Researcher: The target is the polyisoprenoid-binding protein YceI: MAGREGTYELGPENGRLLVRTGRSGLGRRAGHDLVIEATRWNAVAEVREPVEESSVEVTVDVDGLEVREGTGGVKPLTDGDRAEIKENLRKVLDVRRHPAITFASGRVAGDAIEGDLTIMGRVKPVRVRAELEGDRVRGGATVTQSRWGIKPYSAFFGALRLADDVEVEFDIRLPA

The starting binder is a nanobody: EVQLVESGGGLVQAGGSLRLSCVASGIDISSNYMAWYRQPPGNERDWVATILRLSSVYADSVKGRFTVSRDNAKNTLYLQMNSLEPEDTATYYCWDTYNEIWGQGTLVTVSS

In silico complex, binder last:
């Protein structure tokens, strides 16, 4: 906190932004947990003292979302499976008309950041936990997809079905 | 109650510039996340730009040519459009993301 005040511009060179999904519905034991990485994003963070005066804004390019892993299913995901999942994400999120996801902080208190997450032009509040330890910021949020009208992904006759709640995780190192 | 009124559209030659305005009433745009969309003839609305408190975000097709800004005292959102191309021809709408309200639109025609 002390000595870290300032404005920071952050992106994938500073850390990772991940979305982890779980399995749901019939065939849950046959489905996969997915790790999706945001490979194109930026953030502007203003770190202040007291921390309550701090703020952050994040922009994620939807076409930069990449499926990294699939675990827990009866068969490993193939490259074809990952490509199909990405194409479905592009359709569900209507990437042509809504290519960016944004977050803008409102209230900051301790390790909690309350703010507005915009997906497909719809704004809904979310709560983010973020811990600053030295130059490292780690945390996450639970995002319930249906709040934005997003139908959780399902393909292959239900063999791959994802939960409505997804876990956003981040691990970011502030530059000097 | 909440109204968004766009203006500033018109006919312009390729390479030219226009500034669009969106005057808001019934809301305070300084506390809202405002956006510009455009609807090319015969197509659906496409996102153009969003203005946040600290930053602005642009569609790839307009980066470096368009700038979104606002004047909180006048409760007005702007879109400065430079280096216009025929593909920029569209009805431009401002959008209040929080209240989910569209303006009426303003037509921009870019001639070759």
């Amino acid at each position: 906190m002390a000595g870290r005040e300032g404005t920071y511009e952050l992106g994938p060179e500073n850390g990772r932004l991940l979305v982890r999904t779980g399995r749901s519905g019939l065939g849950r034991r046959a489905g996969h947990d997915l790790v999706i990485e945001a490979t194109r994003w930026n953030a502007v963070a203003e770190v202040r003292e007291p921390v309550e005066e701090s703020s952050v804004e994040v922009t994620v390019d939807v076409d930069g979302l990449e499926v990294r892993e699939g675990t827990g299913g009866v068969k490993p995901l193939t490259d074809g499976d990952r490509a199909e999942i990405k194409e479905n994400l592009r359709k569900v999120l209507d990437v042509r008309r809504h290519p960016a996801i944004t977050f803008a902080s409102g209230r900051v208190a301790g390790d909690a950041i309350e703010g507005d997450l915009t997906i497909m032009g719809r704004v809904k509040p979310v709560r983010v936990r973020a811990e600053l330890e030295g130059d490292r910021v780690r945390g996450g949020a639970t995002v319930t997809q249906s709040r934005w009208g997003i139908k959780p992904y399902s393909a292959f006759f239900g063999a791959l079905r994802l939960a409505d709640d997804v876990e956003v995780e981040f691990d970011i190192r502030l530059p000097a | 109650e909440v109204q968004l009124v766009e203006s500033g559209g018109g006919l312009v030659q390729a390479g030219g510039s226009l500034r669009l305005s969106c005057v808001a009433s019934g809301i305070d745009i300084s506390s809202n996340y405002m956006a510009w969309y455009r609807q090319p003839p015969g197509n659906e609305r496409d996102w153009v730009a969003t203005i946040l408190r600290l930053s602005s975000v642009y569609a790839d097709s307009v980066k470096g040519r368009f700038t979104v800004s606002r004047d909180n005292a006048k409760n007005t959102l702007y879109l400065q459009m430079n280096s216009l191309e025929p593909e920029d021809t569209a009805t431009y709408y401002c959008w209040d993301t929080y209240n989910e309200i569209w303006g009426q639109g303003t037509l921009v025609t870019v001639s070759s």

How does it sit, numbering each chain sequentially rather than by an antibody scheme?

Modeller: The structures and binding effects here are all inferred by computation, not observed. The binder's CDR2 lies against the target's strands, where R53, L54 and S55 make backbone hydrogen bonds to target E57. Binder Y33 in CDR1 meets target A104 and D116, and T97 in CDR3 meets target V123.

In the framework, W47 pairs backbones with target R97 and rests on target P99 and A100, while Y37 hydrogen-bonds to target H98. Binder E44 and D46 form salt bridges with target R97 and R96, respectively.

Researcher: Any binding penalty from the binder replacement L54R?

Modeller: Yes, a predicted penalty. Leucine lies against target V44, E46 and E57. Arginine might seem suited to those acids, but the mutant has no reliable placement, so the cause is uncertain.

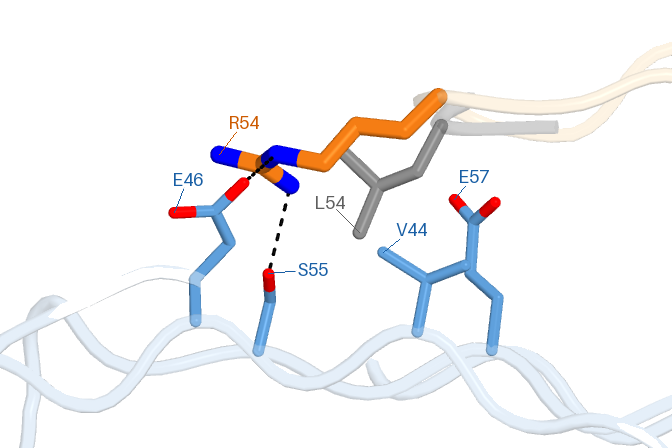
L54R beside target V44, E46 and E57, with the old side chain gray, the new one orange and target residues blue. Each close-up shows one of several predicted models, with close polar atoms joined by dashes; a bond that most other predictions lack is treated as absent in the text.

Researcher: Is T97L an upgrade?

Modeller: No, a large predicted downgrade. Threonine sits against target V123, and with leucine the binding mode becomes uncertain. A longer side chain may fit poorly here, even beside a nonpolar partner.

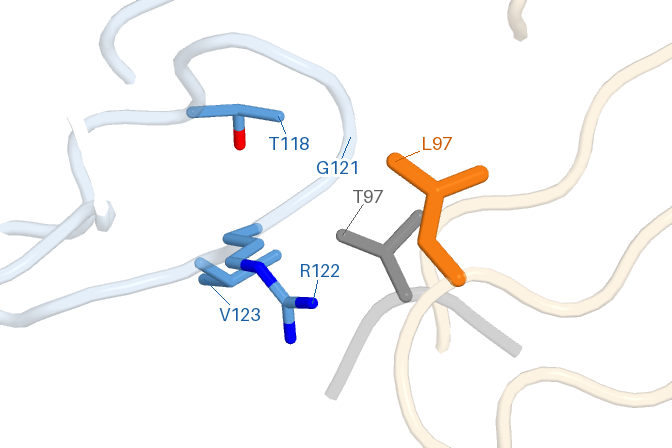
T97L near target G121, R122 and V123.

Researcher: What happens to binding when the binder carries Y98H?

Modeller: Predicted binding stays about level. This CDR3 tyrosine only grazes target V123, whereas histidine hydrogen-bonds to target D116. That bond may merely repay the cost of shedding water. The working design keeps tyrosine.

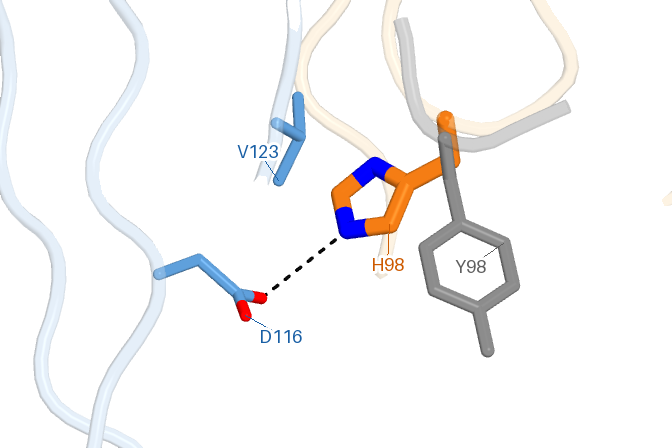
Y98H with target D116 and V123.

Researcher: Is S55T expected to enhance or reduce affinity?

Modeller: It is expected to do neither. Threonine keeps serine's hydrogen bonds to target E57 and, with its extra methyl, adds contact with target V44. Meanwhile, binder E44 loses its packing against target R97. Serine stays.

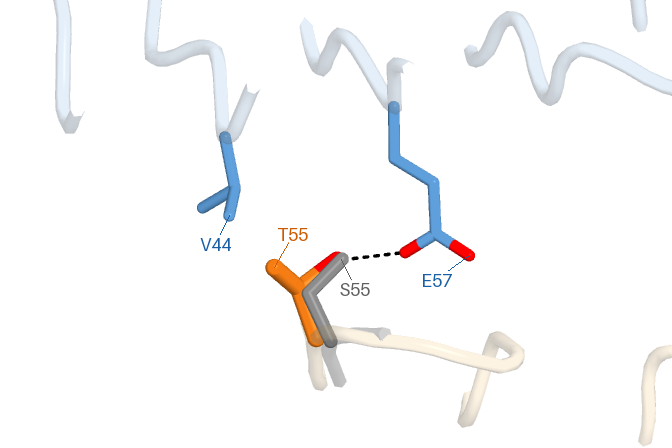
Binder S55T with target V44 and E57.

Researcher: Any penalty from L54F, S55R and T97A together?

Modeller: Yes, a heavy one is predicted, with no dependable pose. Two CDR2 residues bonded to target E57 grow bulkier, while the side chain on target V123 shrinks. Their effects cannot be separated.

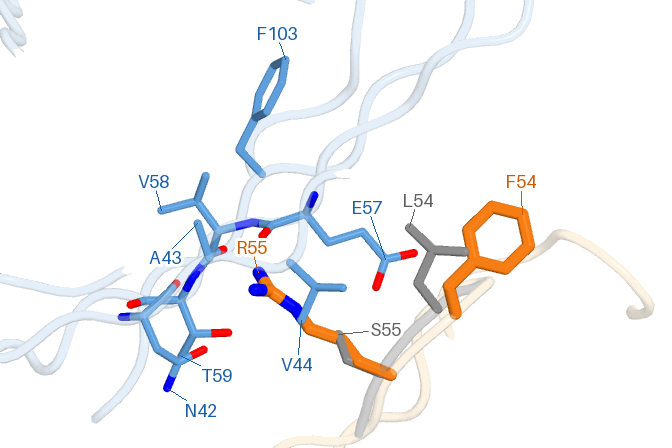
L54F and S55R overlaid on the working design's pose, near target V44 and E57.

Researcher: Is the combination of Y33N, L52H and R53Y an upgrade?

Modeller: No, it is modelled as a steep downgrade, and its placement is unclear. Polar side chains replace the ring on target A104 and the leucine on target E57 and T102, while position 53 loses its charge. Any of these could matter.

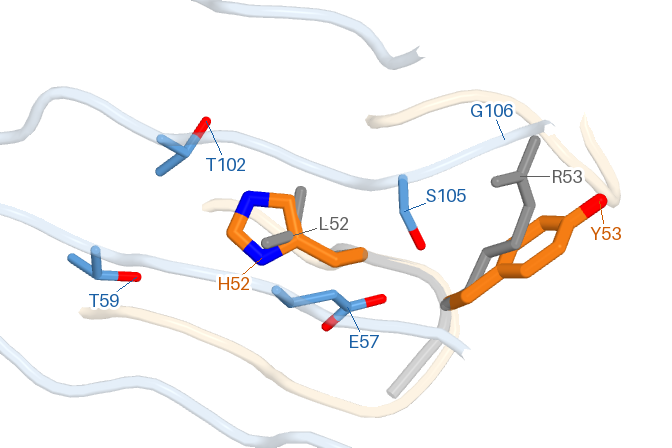
R53Y and L52H overlaid on the working design's pose, near target E57, T102 and S105.

Researcher: What happens to binding with L52N alone?

Modeller: Predicted binding deteriorates sharply, and no clear pose emerges. Asparagine is shorter and polar, so it probably cannot reproduce leucine's packing across target E57 and T102.

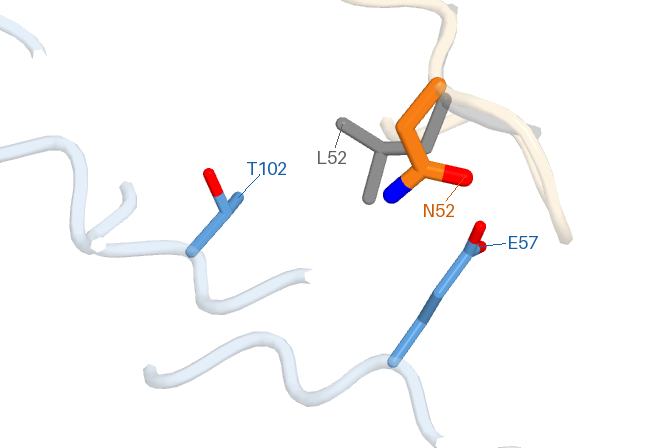
L52N overlaid on the working design's pose, beside target E57 and T102.

Researcher: Should L52Y, S55Y and W95Y together enhance or reduce affinity?

Modeller: They are expected to reduce it greatly. Two new rings beside target E57 could crowd CDR2, while the original W95 in CDR3 only brushes target G121. Without a trustworthy pose, crowding remains a guess.

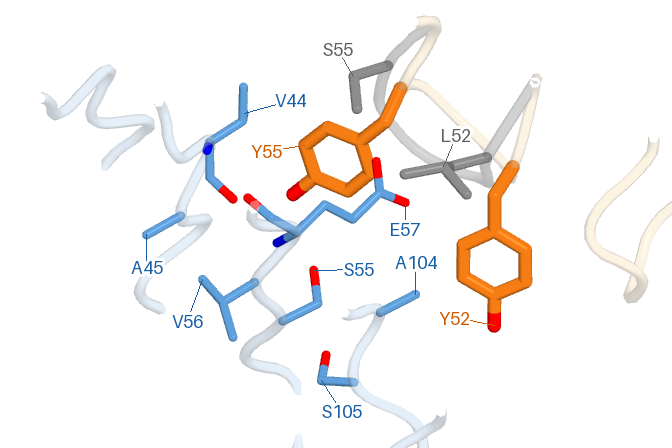
S55Y and L52Y overlaid on the working design's pose, near target V44, E57 and A104.

Researcher: Any binding penalty from R53D?

Modeller: Yes, a large computed penalty, with the pose unresolved. The backbone bond to target E57 need not depend on arginine, but aspartate reverses the charge near target E57 and E46, so repulsion is plausible.

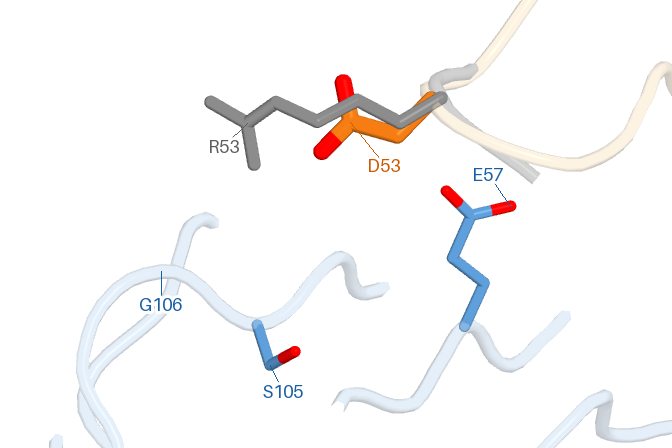
R53D overlaid on the working design's pose, near target E57, S105 and G106.

Researcher: Is R53K with L54D and V57L an upgrade?

Modeller: No, a major predicted downgrade, without a settled pose. Lysine preserves the charge, but aspartate puts an acid where leucine meets two target glutamates, and the side chain on target T59 grows. No single replacement can be blamed.

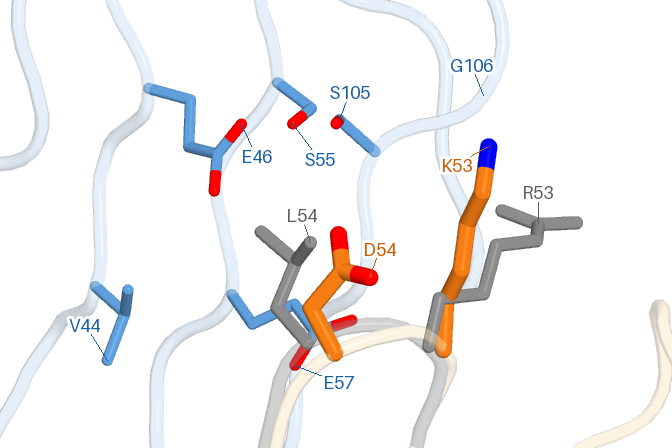
L54D and R53K overlaid on the working design's pose, near target V44, E46 and E57.

Researcher: What happens when the binder carries E100P?

Modeller: Modelled binding deteriorates badly, and the placement becomes uncertain. This CDR3 glutamate hardly reaches target R122, so contacts do not explain the result. Proline may distort the loop.

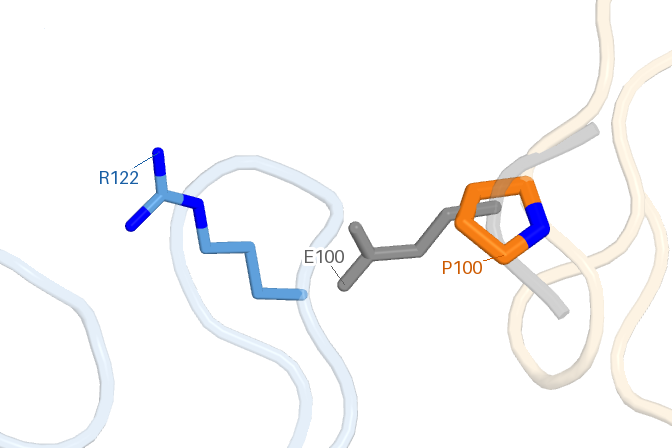
E100P overlaid on the working design's pose, beside target R122.

Researcher: Is V57P expected to enhance or reduce affinity?

Modeller: It is expected to enhance it greatly, and this mutant becomes the working design. Proline rests on target T59 as valine does, but binder L54 now also reaches target S55 and V56. Proline restricts the backbone, which may hold CDR2 in a shape that fits the strand more closely.

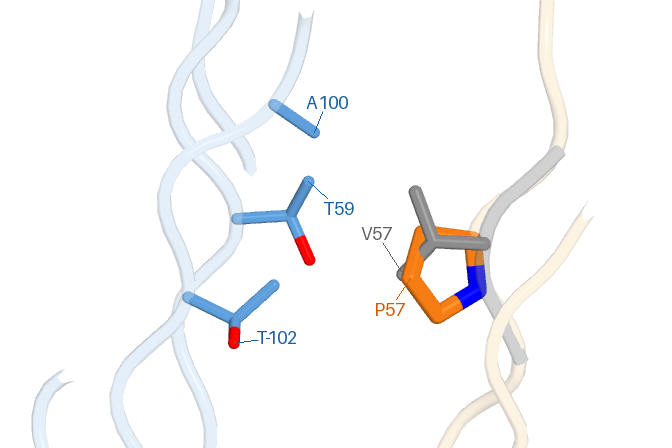
V57P with target T59, A100 and T102.

Researcher: With P57 in place, any penalty from L54R?

Modeller: Yes, a large predicted penalty. Arginine keeps the backbone bond to target E57 and forms a salt bridge with target E46, but gives up leucine's packing on target V44, S55 and V56. The charge pair apparently cannot make up for that fit.

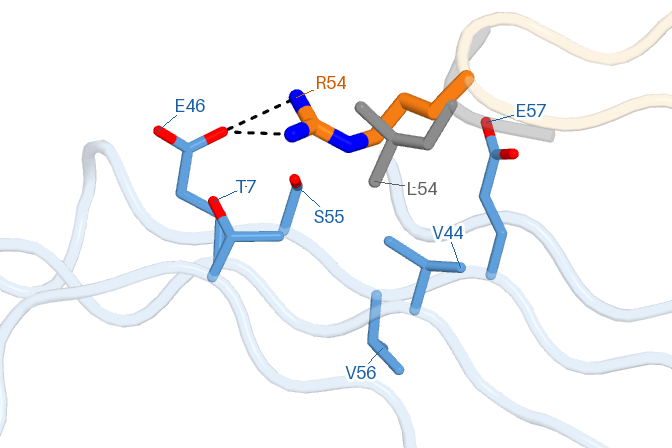
L54R among target V44, E46, S55, V56 and E57.

Researcher: Is L54F an upgrade?

Modeller: No, a severe downgrade in the predictions. Phenylalanine still meets target E46, S55 and E57 but loses target V44 and V56. Being hydrophobic seems insufficient; leucine's branched shape probably matters too.

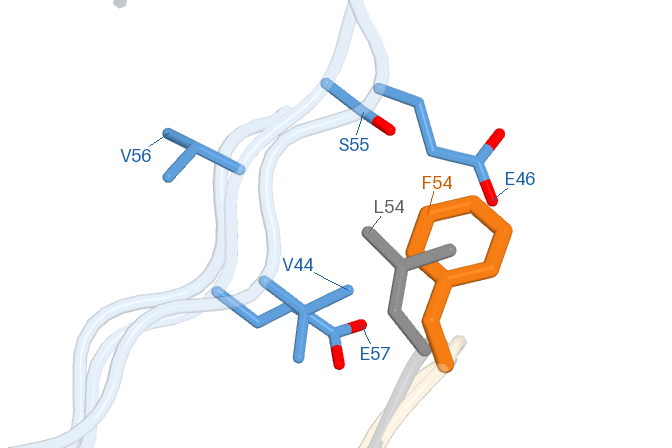
L54F among target V44, E46, S55, V56 and E57.

Researcher: What happens to binding with Y33F, S55T and W95Q?

Modeller: Predicted binding improves, and all three enter the working design. Phenylalanine keeps tyrosine's contacts with target A104 and D116, threonine adds target V44, and glutamine has no lasting contact where tryptophan skims target G121.

Binder R53 exchanges a hydrogen bond to the backbone of target S105 for one to target S55 and a salt bridge with target E46. Binder Y37 loses its hydrogen bond to target H98. S55T alone is about neutral in the starting design, so the credit stays with the set.

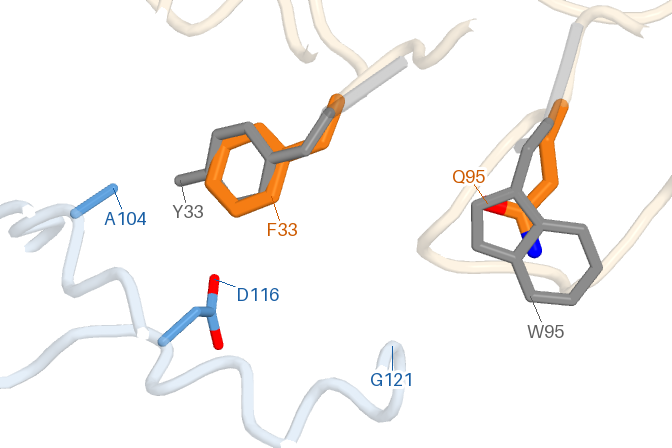
Y33F and W95Q with target A104, D116 and G121.

Researcher: Should F33Y, L52I and T97L together enhance or reduce affinity?

Modeller: A large reduction is expected. Tyrosine gains a hydrogen bond to the backbone of target A104 but leaves target D116, and isoleucine keeps leucine's contact with target E57. L97 only skims target G121 and V123, losing threonine's packing. T97L also fares badly alone, making it a suspect, though it is not isolated here.

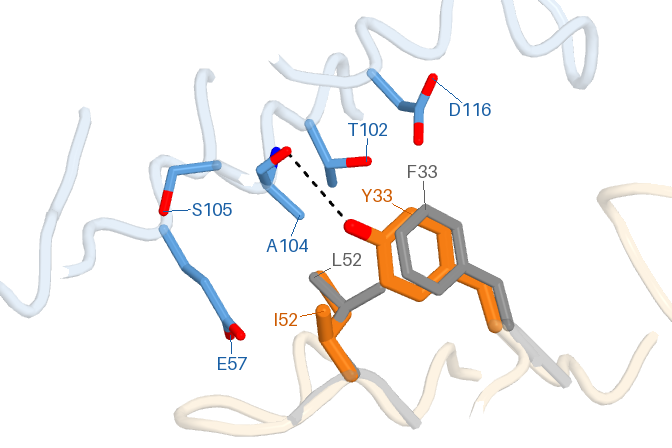
F33Y and L52I with target E57, A104 and D116.

Researcher: Any binding penalty from L52Y alone?

Modeller: Yes, a heavy predicted one. Leucine lies against target E57, whereas the tyrosine mutant cannot be placed reliably. Its ring may be too large for the space.

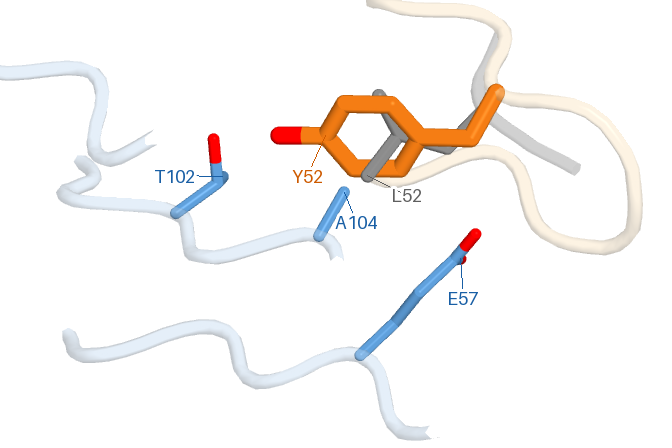
L52Y overlaid on the working design's pose, near target E57, T102 and A104.

Researcher: Which design comes out best overall?

Modeller: The one carrying Y33F, S55T, V57P and W95Q, which has a confidently modelled interface and is predicted to bind far better than the start: EVQLVESGGGLVQAGGSLRLSCVASGIDISSNFMAWYRQPPGNERDWVATILRLTSPYADSVKGRFTVSRDNAKNTLYLQMNSLEPEDTATYYCQDTYNEIWGQGTLVTVSS

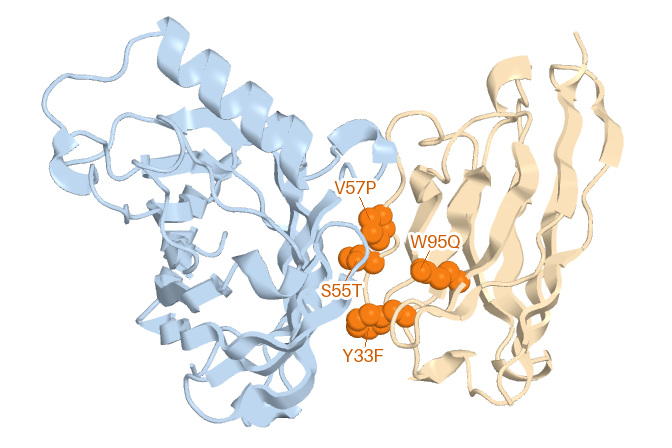
The final complex, with the target pale blue, the binder pale orange and side chains that differ from the start as orange spheres.

Researcher: What does this target want from a binder?

Modeller: The predictions favor a CDR2 whose backbone bonds to target E57, with leucines at binder positions 52 and 54 and proline at 57, the clearest single gain. Binder R53 complements acidic target E46, and a small hydroxyl side chain, serine or threonine, suits binder position 55.

Around that loop, the favored design has an aromatic ring at 33 against target A104 and a compact threonine at 97 against target V123. Framework Y37 and W47 cover target R97 to A100, although no mutant tests them.

The predictions argue against asparagine or tyrosine at binder position 52, an acid at 53, charged or aromatic side chains at 54, leucine at 97 and proline at 100. They favor preserving close packing over adding a salt bridge or hydrogen bond at its expense.